Researcher: The target is a RelE/ParE family toxin from a type II toxin-antitoxin system of Actinomycetes. The site spans strands, helices and loops, mixing acidic and hydrophobic side chains.

Target sequence: MTDAWTWEYNPDAEHVIAGFPPTVILEVERLADQLAILGRDAVHAGRGPLHGGGLRTLDLYGGRGFLNFIVAEHLRLVLIVRVTWMD

Starting antibody Fv: VH: QVQLVQSGAEVKKPGASVKVSCKASGYDIIQFYMHWVRQAPGQGLEWMGRINPFTGYTKYAPRLQDRVTMTRDTSTSTVYMELSSLRSEDTAVYYCARSFHNKNDFDYWGQGTTVTVSS VL: DVVMTQSPLSLPVTLGQPASISCKSSQSPVGGGGRSRFNWFQQRPGQSPRRLIYEATKRDSGVPDRFSGSGSGTDFTLKISRVEAEDVGVYYCMQYFPDIATFGQGTRLEIK

Modeller: Every structure and outcome here reflects a computed view of the interface, not a laboratory measurement. Numbering is sequential along each chain.

Researcher: What happens with heavy-chain Q31Y/F54Y and light-chain G33L/R37K?

Modeller: Predicted binding is greatly reduced from the start. Originally, heavy-chain Q31 hydrogen-bonds to the target's H74 backbone, heavy-chain F54 rests on target L75, and light-chain R37 forms a salt bridge with target E29. The candidate cannot be placed reliably, so its contacts offer no explanation.

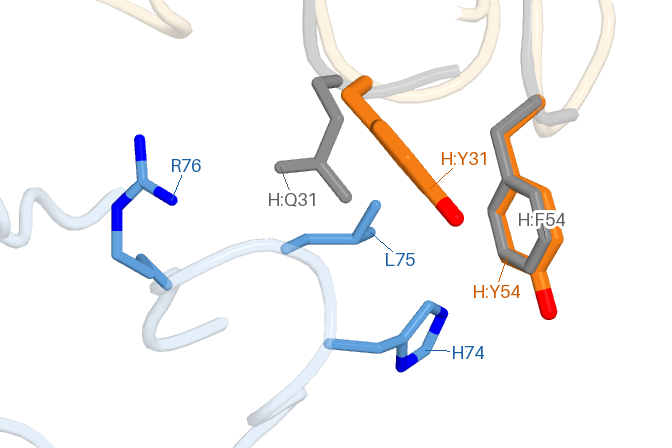
Heavy-chain Q31Y/F54Y is overlaid on the earlier pose, with old side chains gray, new ones orange, and target H74, L75 and R76 blue. These views use one predicted model apiece and draw its polar contacts as dashes; the text counts only contacts that most of the models share.

Researcher: And heavy-chain Y33K/Y57W/H101V with light-chain R37L?

Modeller: This is predicted to be very damaging, so the start stays. The original side chains bond with target E8, D12, the L75 backbone and E29, respectively. Disturbing that polar network may be costly, but no dependable pose emerges.

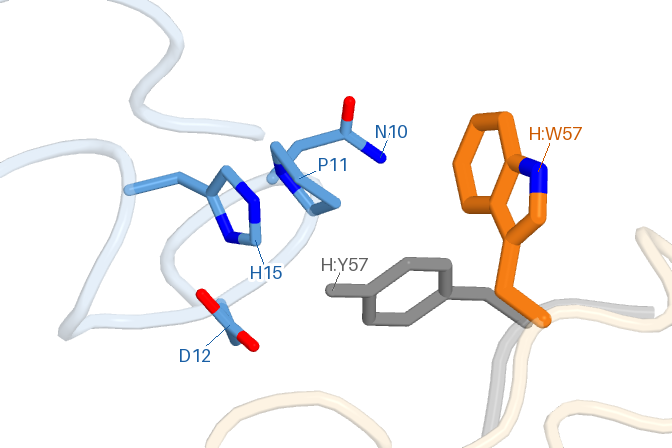
Heavy-chain Y57W is overlaid near target P11, D12 and H15.

Researcher: What about heavy-chain Q31R/F32Y/N52K/F54Y?

Modeller: Predicted binding is improved, making this the best design so far. Where heavy-chain N52 only grazed target E8, lysine forms a salt bridge and hydrogen-bonds to the target's Y9 and P11 backbone. Heavy-chain Y54 keeps the ring against target L75, reaches L77 and adds a hydrogen bond to E8.

Heavy-chain R31 trades the target's H74 backbone for that of T2, A4 and L75, despite the nearby positive R76, and heavy-chain Y32 meets target T2. Better pairing with the E8 carboxylate plausibly helps, though no mutation is isolated.

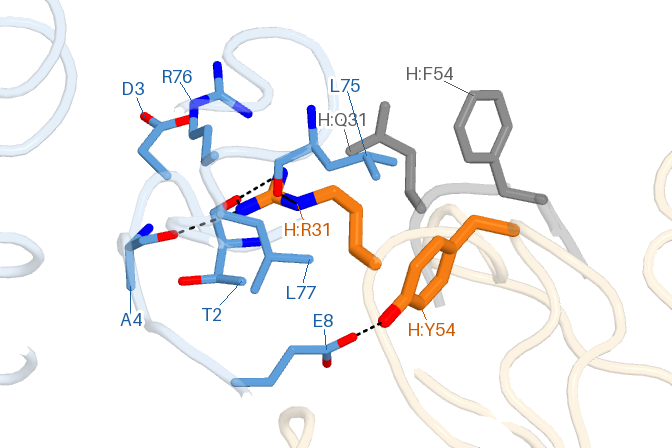
Heavy-chain Q31R/F54Y appears with target T2, A4, E8 and L75 to L77.

Researcher: From there, how does heavy-chain Y32N/Y33K/F100E/N102G fare?

Modeller: It is expected to reduce affinity and is dropped. Heavy-chain K33 gains a salt bridge to target E8, but the other mutations give up packing on target T2, A4 and T6 and a hydrogen bond to the W7 backbone. The new charge pair apparently cannot compensate.

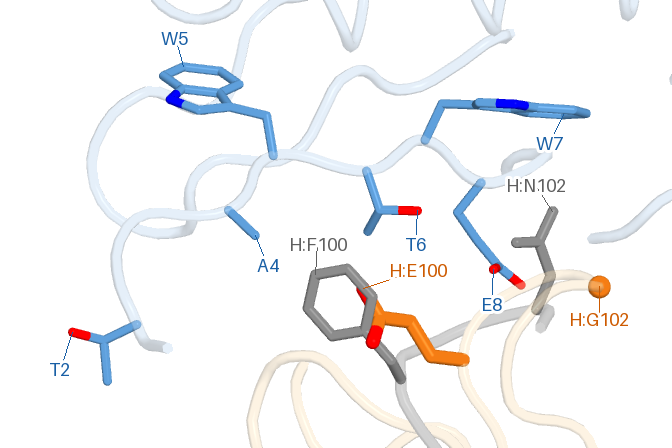
Heavy-chain F100E/N102G is shown beside target T2 and A4 to E8.

Researcher: Take heavy-chain I30M/Y32N/Y57K with light-chain D99S.

Modeller: Predicted binding is sharply reduced. Light-chain D99 sits close to the target's acidic D12 and E14, yet also hydrogen-bonds to the A13 and E14 backbone. Serine would ease the repulsion but might sacrifice those bonds, while heavy-chain Y57K removes a ring from target P11. The new arrangement is uncertain.

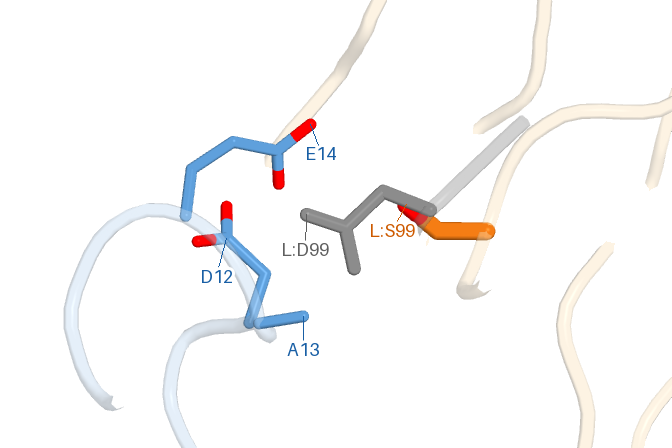
Light-chain D99S is drawn with target D12, A13 and E14.

Researcher: What of heavy-chain F100R/K103I/F106L with light-chain G33L?

Modeller: The set is predicted to be advantageous and becomes the best design so far. Light-chain L33 lies against target E29, which glycine only brushed. None of the new CDR-H3 residues holds a steady target contact, and heavy-chain F100's packing is lost, as are heavy-chain R31's backbone bonds.

However, heavy-chain H101 now hydrogen-bonds to target T6, heavy-chain N102 rests on target W7, and light-chain P98 meets target A13. The loops may settle better, though these exchanges don't fully explain the gain.

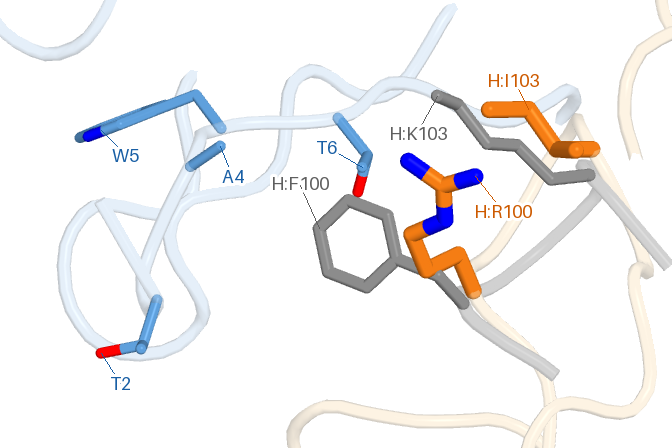
Heavy-chain F100R/K103I appears with target T2, A4, W5 and T6.

Researcher: Building on that, what does heavy-chain I30W/K52R/Y57R/H101W do?

Modeller: It is expected to reduce affinity greatly and is not kept. The replaced residues fit against target L75, E8, P11 and L77, respectively. Larger groups might crowd these spots even where charge is conserved, but there is no trustworthy pose to check.

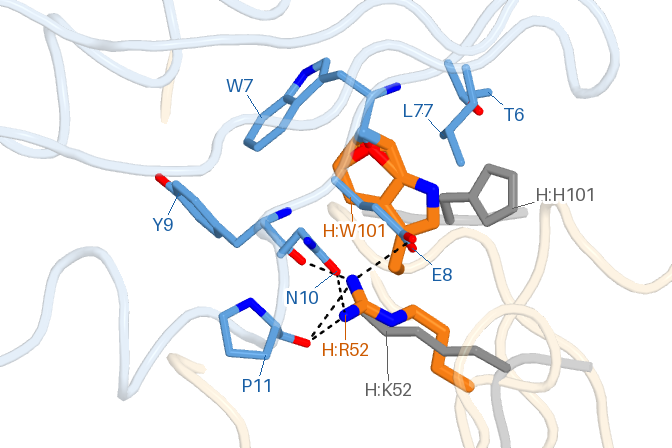
Heavy-chain H101W/K52R is shown near target T6 to P11 and L77.

Researcher: And heavy-chain R50F/Y57M with light-chain G32N/D99H?

Modeller: Predicted binding is much reduced. Heavy-chain R50 and light-chain G32 hardly reach the target, whereas heavy-chain Y57 and light-chain D99 grip its P11 to E14 stretch. That makes the latter pair likelier causes, although the candidate's placement is unresolved.

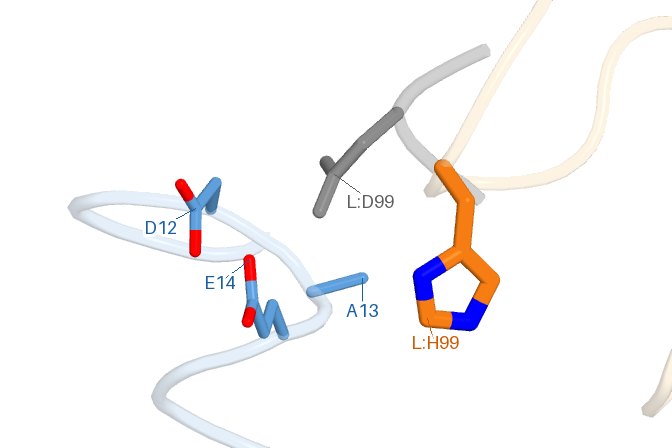
Light-chain D99H is overlaid beside target D12, A13 and E14.

Researcher: How about heavy-chain I30T/R100L/N102R with light-chain G31D?

Modeller: That is predicted to be highly damaging. Beforehand, heavy-chain I30 covers target L75 and heavy-chain N102 touches target W7. Threonine offers less hydrophobic surface and arginine needs more room, but without a reliable structure these remain guesses.

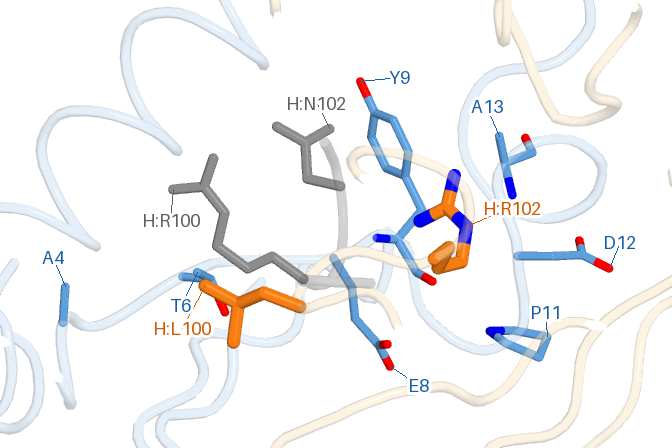
Heavy-chain N102R/R100L is superimposed near target A4, T6, E8 and Y9.

Researcher: Consider heavy-chain Y54L/Y57K/N102Y with light-chain D99H.

Modeller: A large reduction in affinity is expected. Heavy-chain Y54 and Y57 each combine ring packing with a hydrogen bond, to target E8 and D12 respectively. Neither leucine nor lysine offers that combination, which may matter, though the new contacts cannot be established.

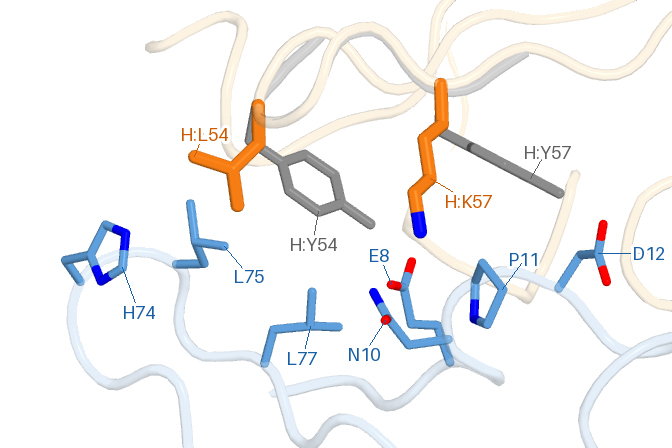
Heavy-chain Y54L/Y57K is overlaid near target E8, P11, D12 and L75.

Researcher: What comes of heavy-chain H101I with light-chain G31W/R37I/P98F?

Modeller: Predicted binding is reduced. Light-chain W31 and F98 add packing around target I17, and heavy-chain I101 lies on target T6, E8 and L77. But the histidine's hydrogen bond to target T6 and the arginine's salt bridge to target E29 disappear. Extra hydrophobic contact seems a poor exchange here.

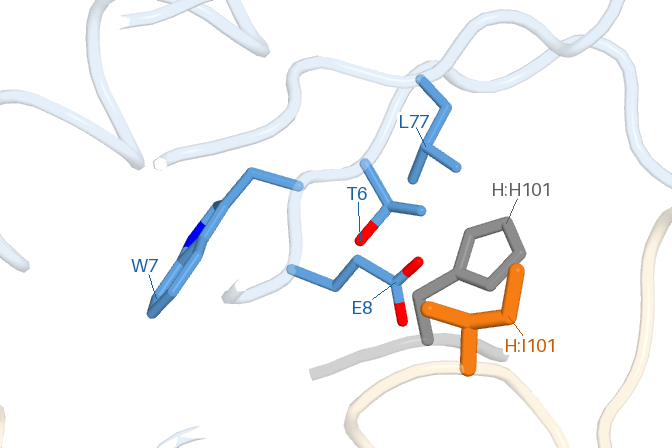
Heavy-chain H101I is drawn with target T6, W7, E8 and L77.

Researcher: And heavy-chain R31L/K52A/Y57F with light-chain L33Y?

Modeller: This candidate is predicted to be severely damaging. It removes the charges that pair heavy-chain R31 with target D3 and heavy-chain K52 with target E8, along with the tyrosine hydroxyl near target D12. Those losses are plausible causes, but no clear binding mode emerges.

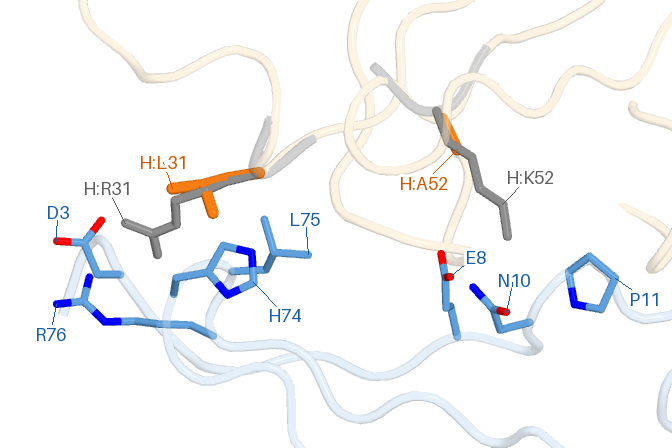
Heavy-chain R31L/K52A is superimposed beside target D3, E8, P11 and R76.

Researcher: What about heavy-chain I29F/N102P with light-chain P29L/R37Q?

Modeller: Predicted binding is greatly reduced. Glutamine cannot keep light-chain R37's salt bridge to target E29. Neither chain's position 29 steadily touches the target beforehand, but adding or removing proline could reshape the loops. The pose is too uncertain to tell.

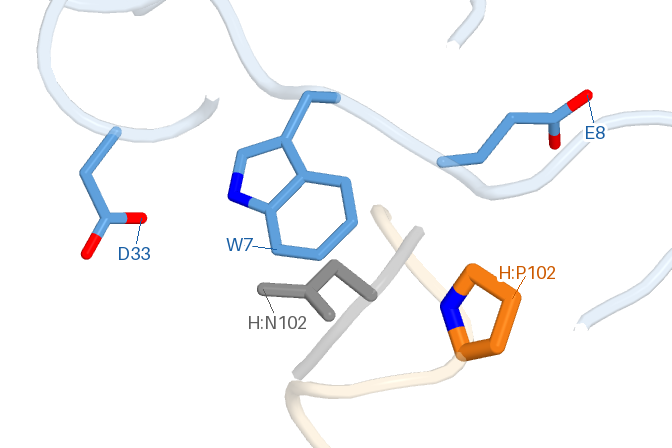
Heavy-chain N102P is overlaid with target W7, E8 and D33.

Researcher: How does heavy-chain Y32Q/Y54I/Y57N with light-chain G32R compare?

Modeller: It is expected to reduce affinity substantially. Heavy-chain Y32 and light-chain G32 make only glancing contact, so suspicion falls on losing the CDR-H2 rings over target L75, L77 and P11. No reliable placement confirms this.

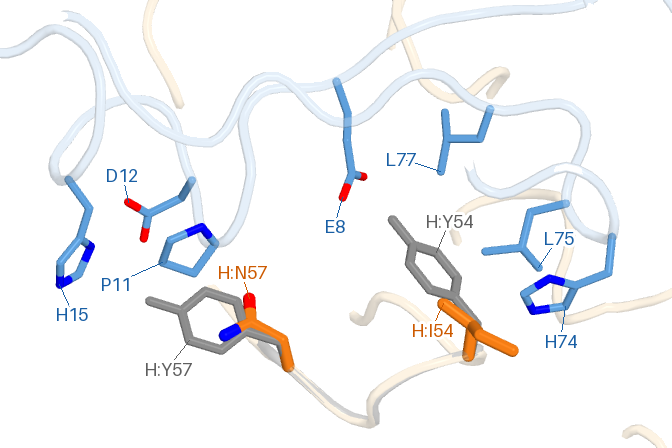
Heavy-chain Y54I/Y57N is superimposed near target E8, P11, D12 and L77.

Researcher: And heavy-chain Y54M/Y57M/N102W with light-chain L33T?

Modeller: These mutations are predicted to be very damaging. Methionine is hydrophobic but cannot donate the tyrosines' hydrogen bonds to target E8 and D12, and tryptophan might crowd target W7. Where this candidate sits remains unclear.

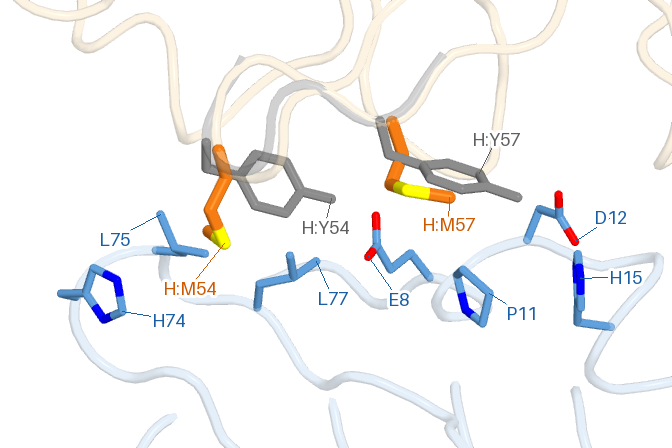
Heavy-chain Y54M/Y57M is overlaid beside target E8, P11, D12 and L75.

Researcher: What follows from heavy-chain Y54R/Y57P with light-chain G31L/P98A?

Modeller: Predicted binding is strongly reduced. The pose shifts, with heavy-chain R54 forming a salt bridge to target E8 and light-chain L31 reaching target P22 and T23. Yet heavy-chain P57 only skims target P11 and D12, and heavy-chain I30, K59 and H101 lose their contacts with target L75, D12 and L77, respectively. The gains apparently cannot replace that grip.

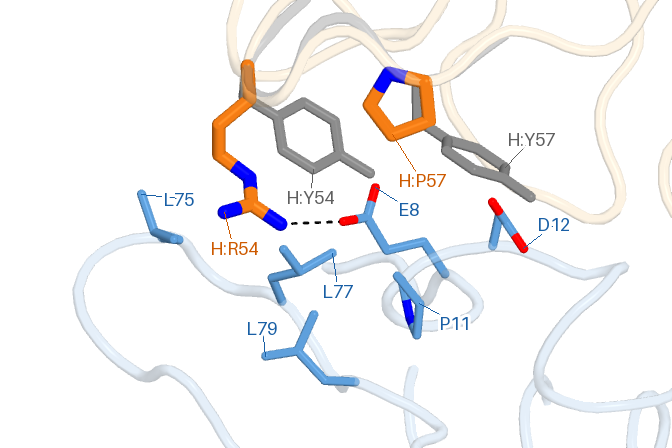
Heavy-chain Y54R/Y57P appears near target E8, P11, D12 and L75, with the old binder laid onto the new pose.

Researcher: And heavy-chain I30T/R100P/D105A with light-chain L33G?

Modeller: Affinity is expected to be much reduced. Heavy-chain T30 scarcely reaches target L75, and light-chain G33 swaps packing on target E29 for a backbone hydrogen bond to target D33. Heavy-chain positions 100 and 105 make no steady contact before or after, but heavy-chain H101 loses its bond to target T6, perhaps through altered loop shape.

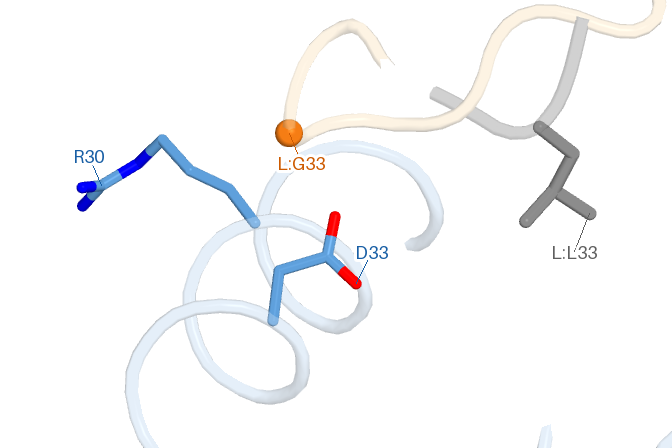
Light-chain L33G appears with target R30 and D33, with the old binder laid onto the new pose.

Researcher: Which design is best overall?

Modeller: The one carrying heavy-chain Q31R/F32Y/N52K/F54Y/F100R/K103I/F106L and light-chain G33L. Its predicted binding is greatly improved over the start, with moderate confidence in the interface.

Final sequence: VH: QVQLVQSGAEVKKPGASVKVSCKASGYDIIRYYMHWVRQAPGQGLEWMGRIKPYTGYTKYAPRLQDRVTMTRDTSTSTVYMELSSLRSEDTAVYYCARSRHNINDLDYWGQGTTVTVSS VL: DVVMTQSPLSLPVTLGQPASISCKSSQSPVGGLGRSRFNWFQQRPGQSPRRLIYEATKRDSGVPDRFSGSGSGTDFTLKISRVEAEDVGVYYCMQYFPDIATFGQGTRLEIK

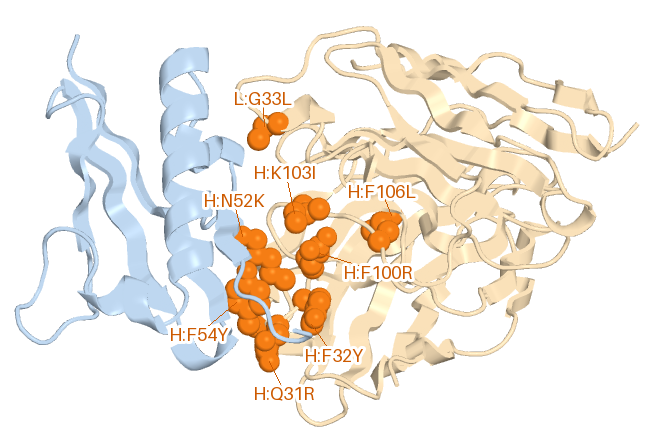
The whole final complex shows the target in pale blue, the binder in pale orange, and side chains that differ from the start as orange spheres.

Researcher: What does this target want from a binder?

Modeller: The predictions favor positive charges and hydrogen-bond donors placed against its acidic residues. Heavy-chain K52, Y33 and Y54 surround target E8, heavy-chain K59 pairs with target D12 and E14, and heavy-chain R31 pairs with target D3. Light-chain R37 meets target E29, with light-chain L33 alongside.

They also favor hydrophobic cover for target L75 and L77 from heavy-chain I30 and Y54, a tyrosine at heavy-chain 57 for target P11 and D12, and polar heavy-chain H101 and N102 along target T6 and W7. Light-chain D99 holds the target's A13 and E14 backbone despite the like charges nearby.

They disfavor replacing the CDR-H2 tyrosines, even with positive residues, and trading polar bonds for hydrophobic bulk. These preferences are inferred from grouped mutations, and context matters: heavy-chain F54Y and light-chain G33L appear both in the best design and in a candidate predicted to bind far worse than the start.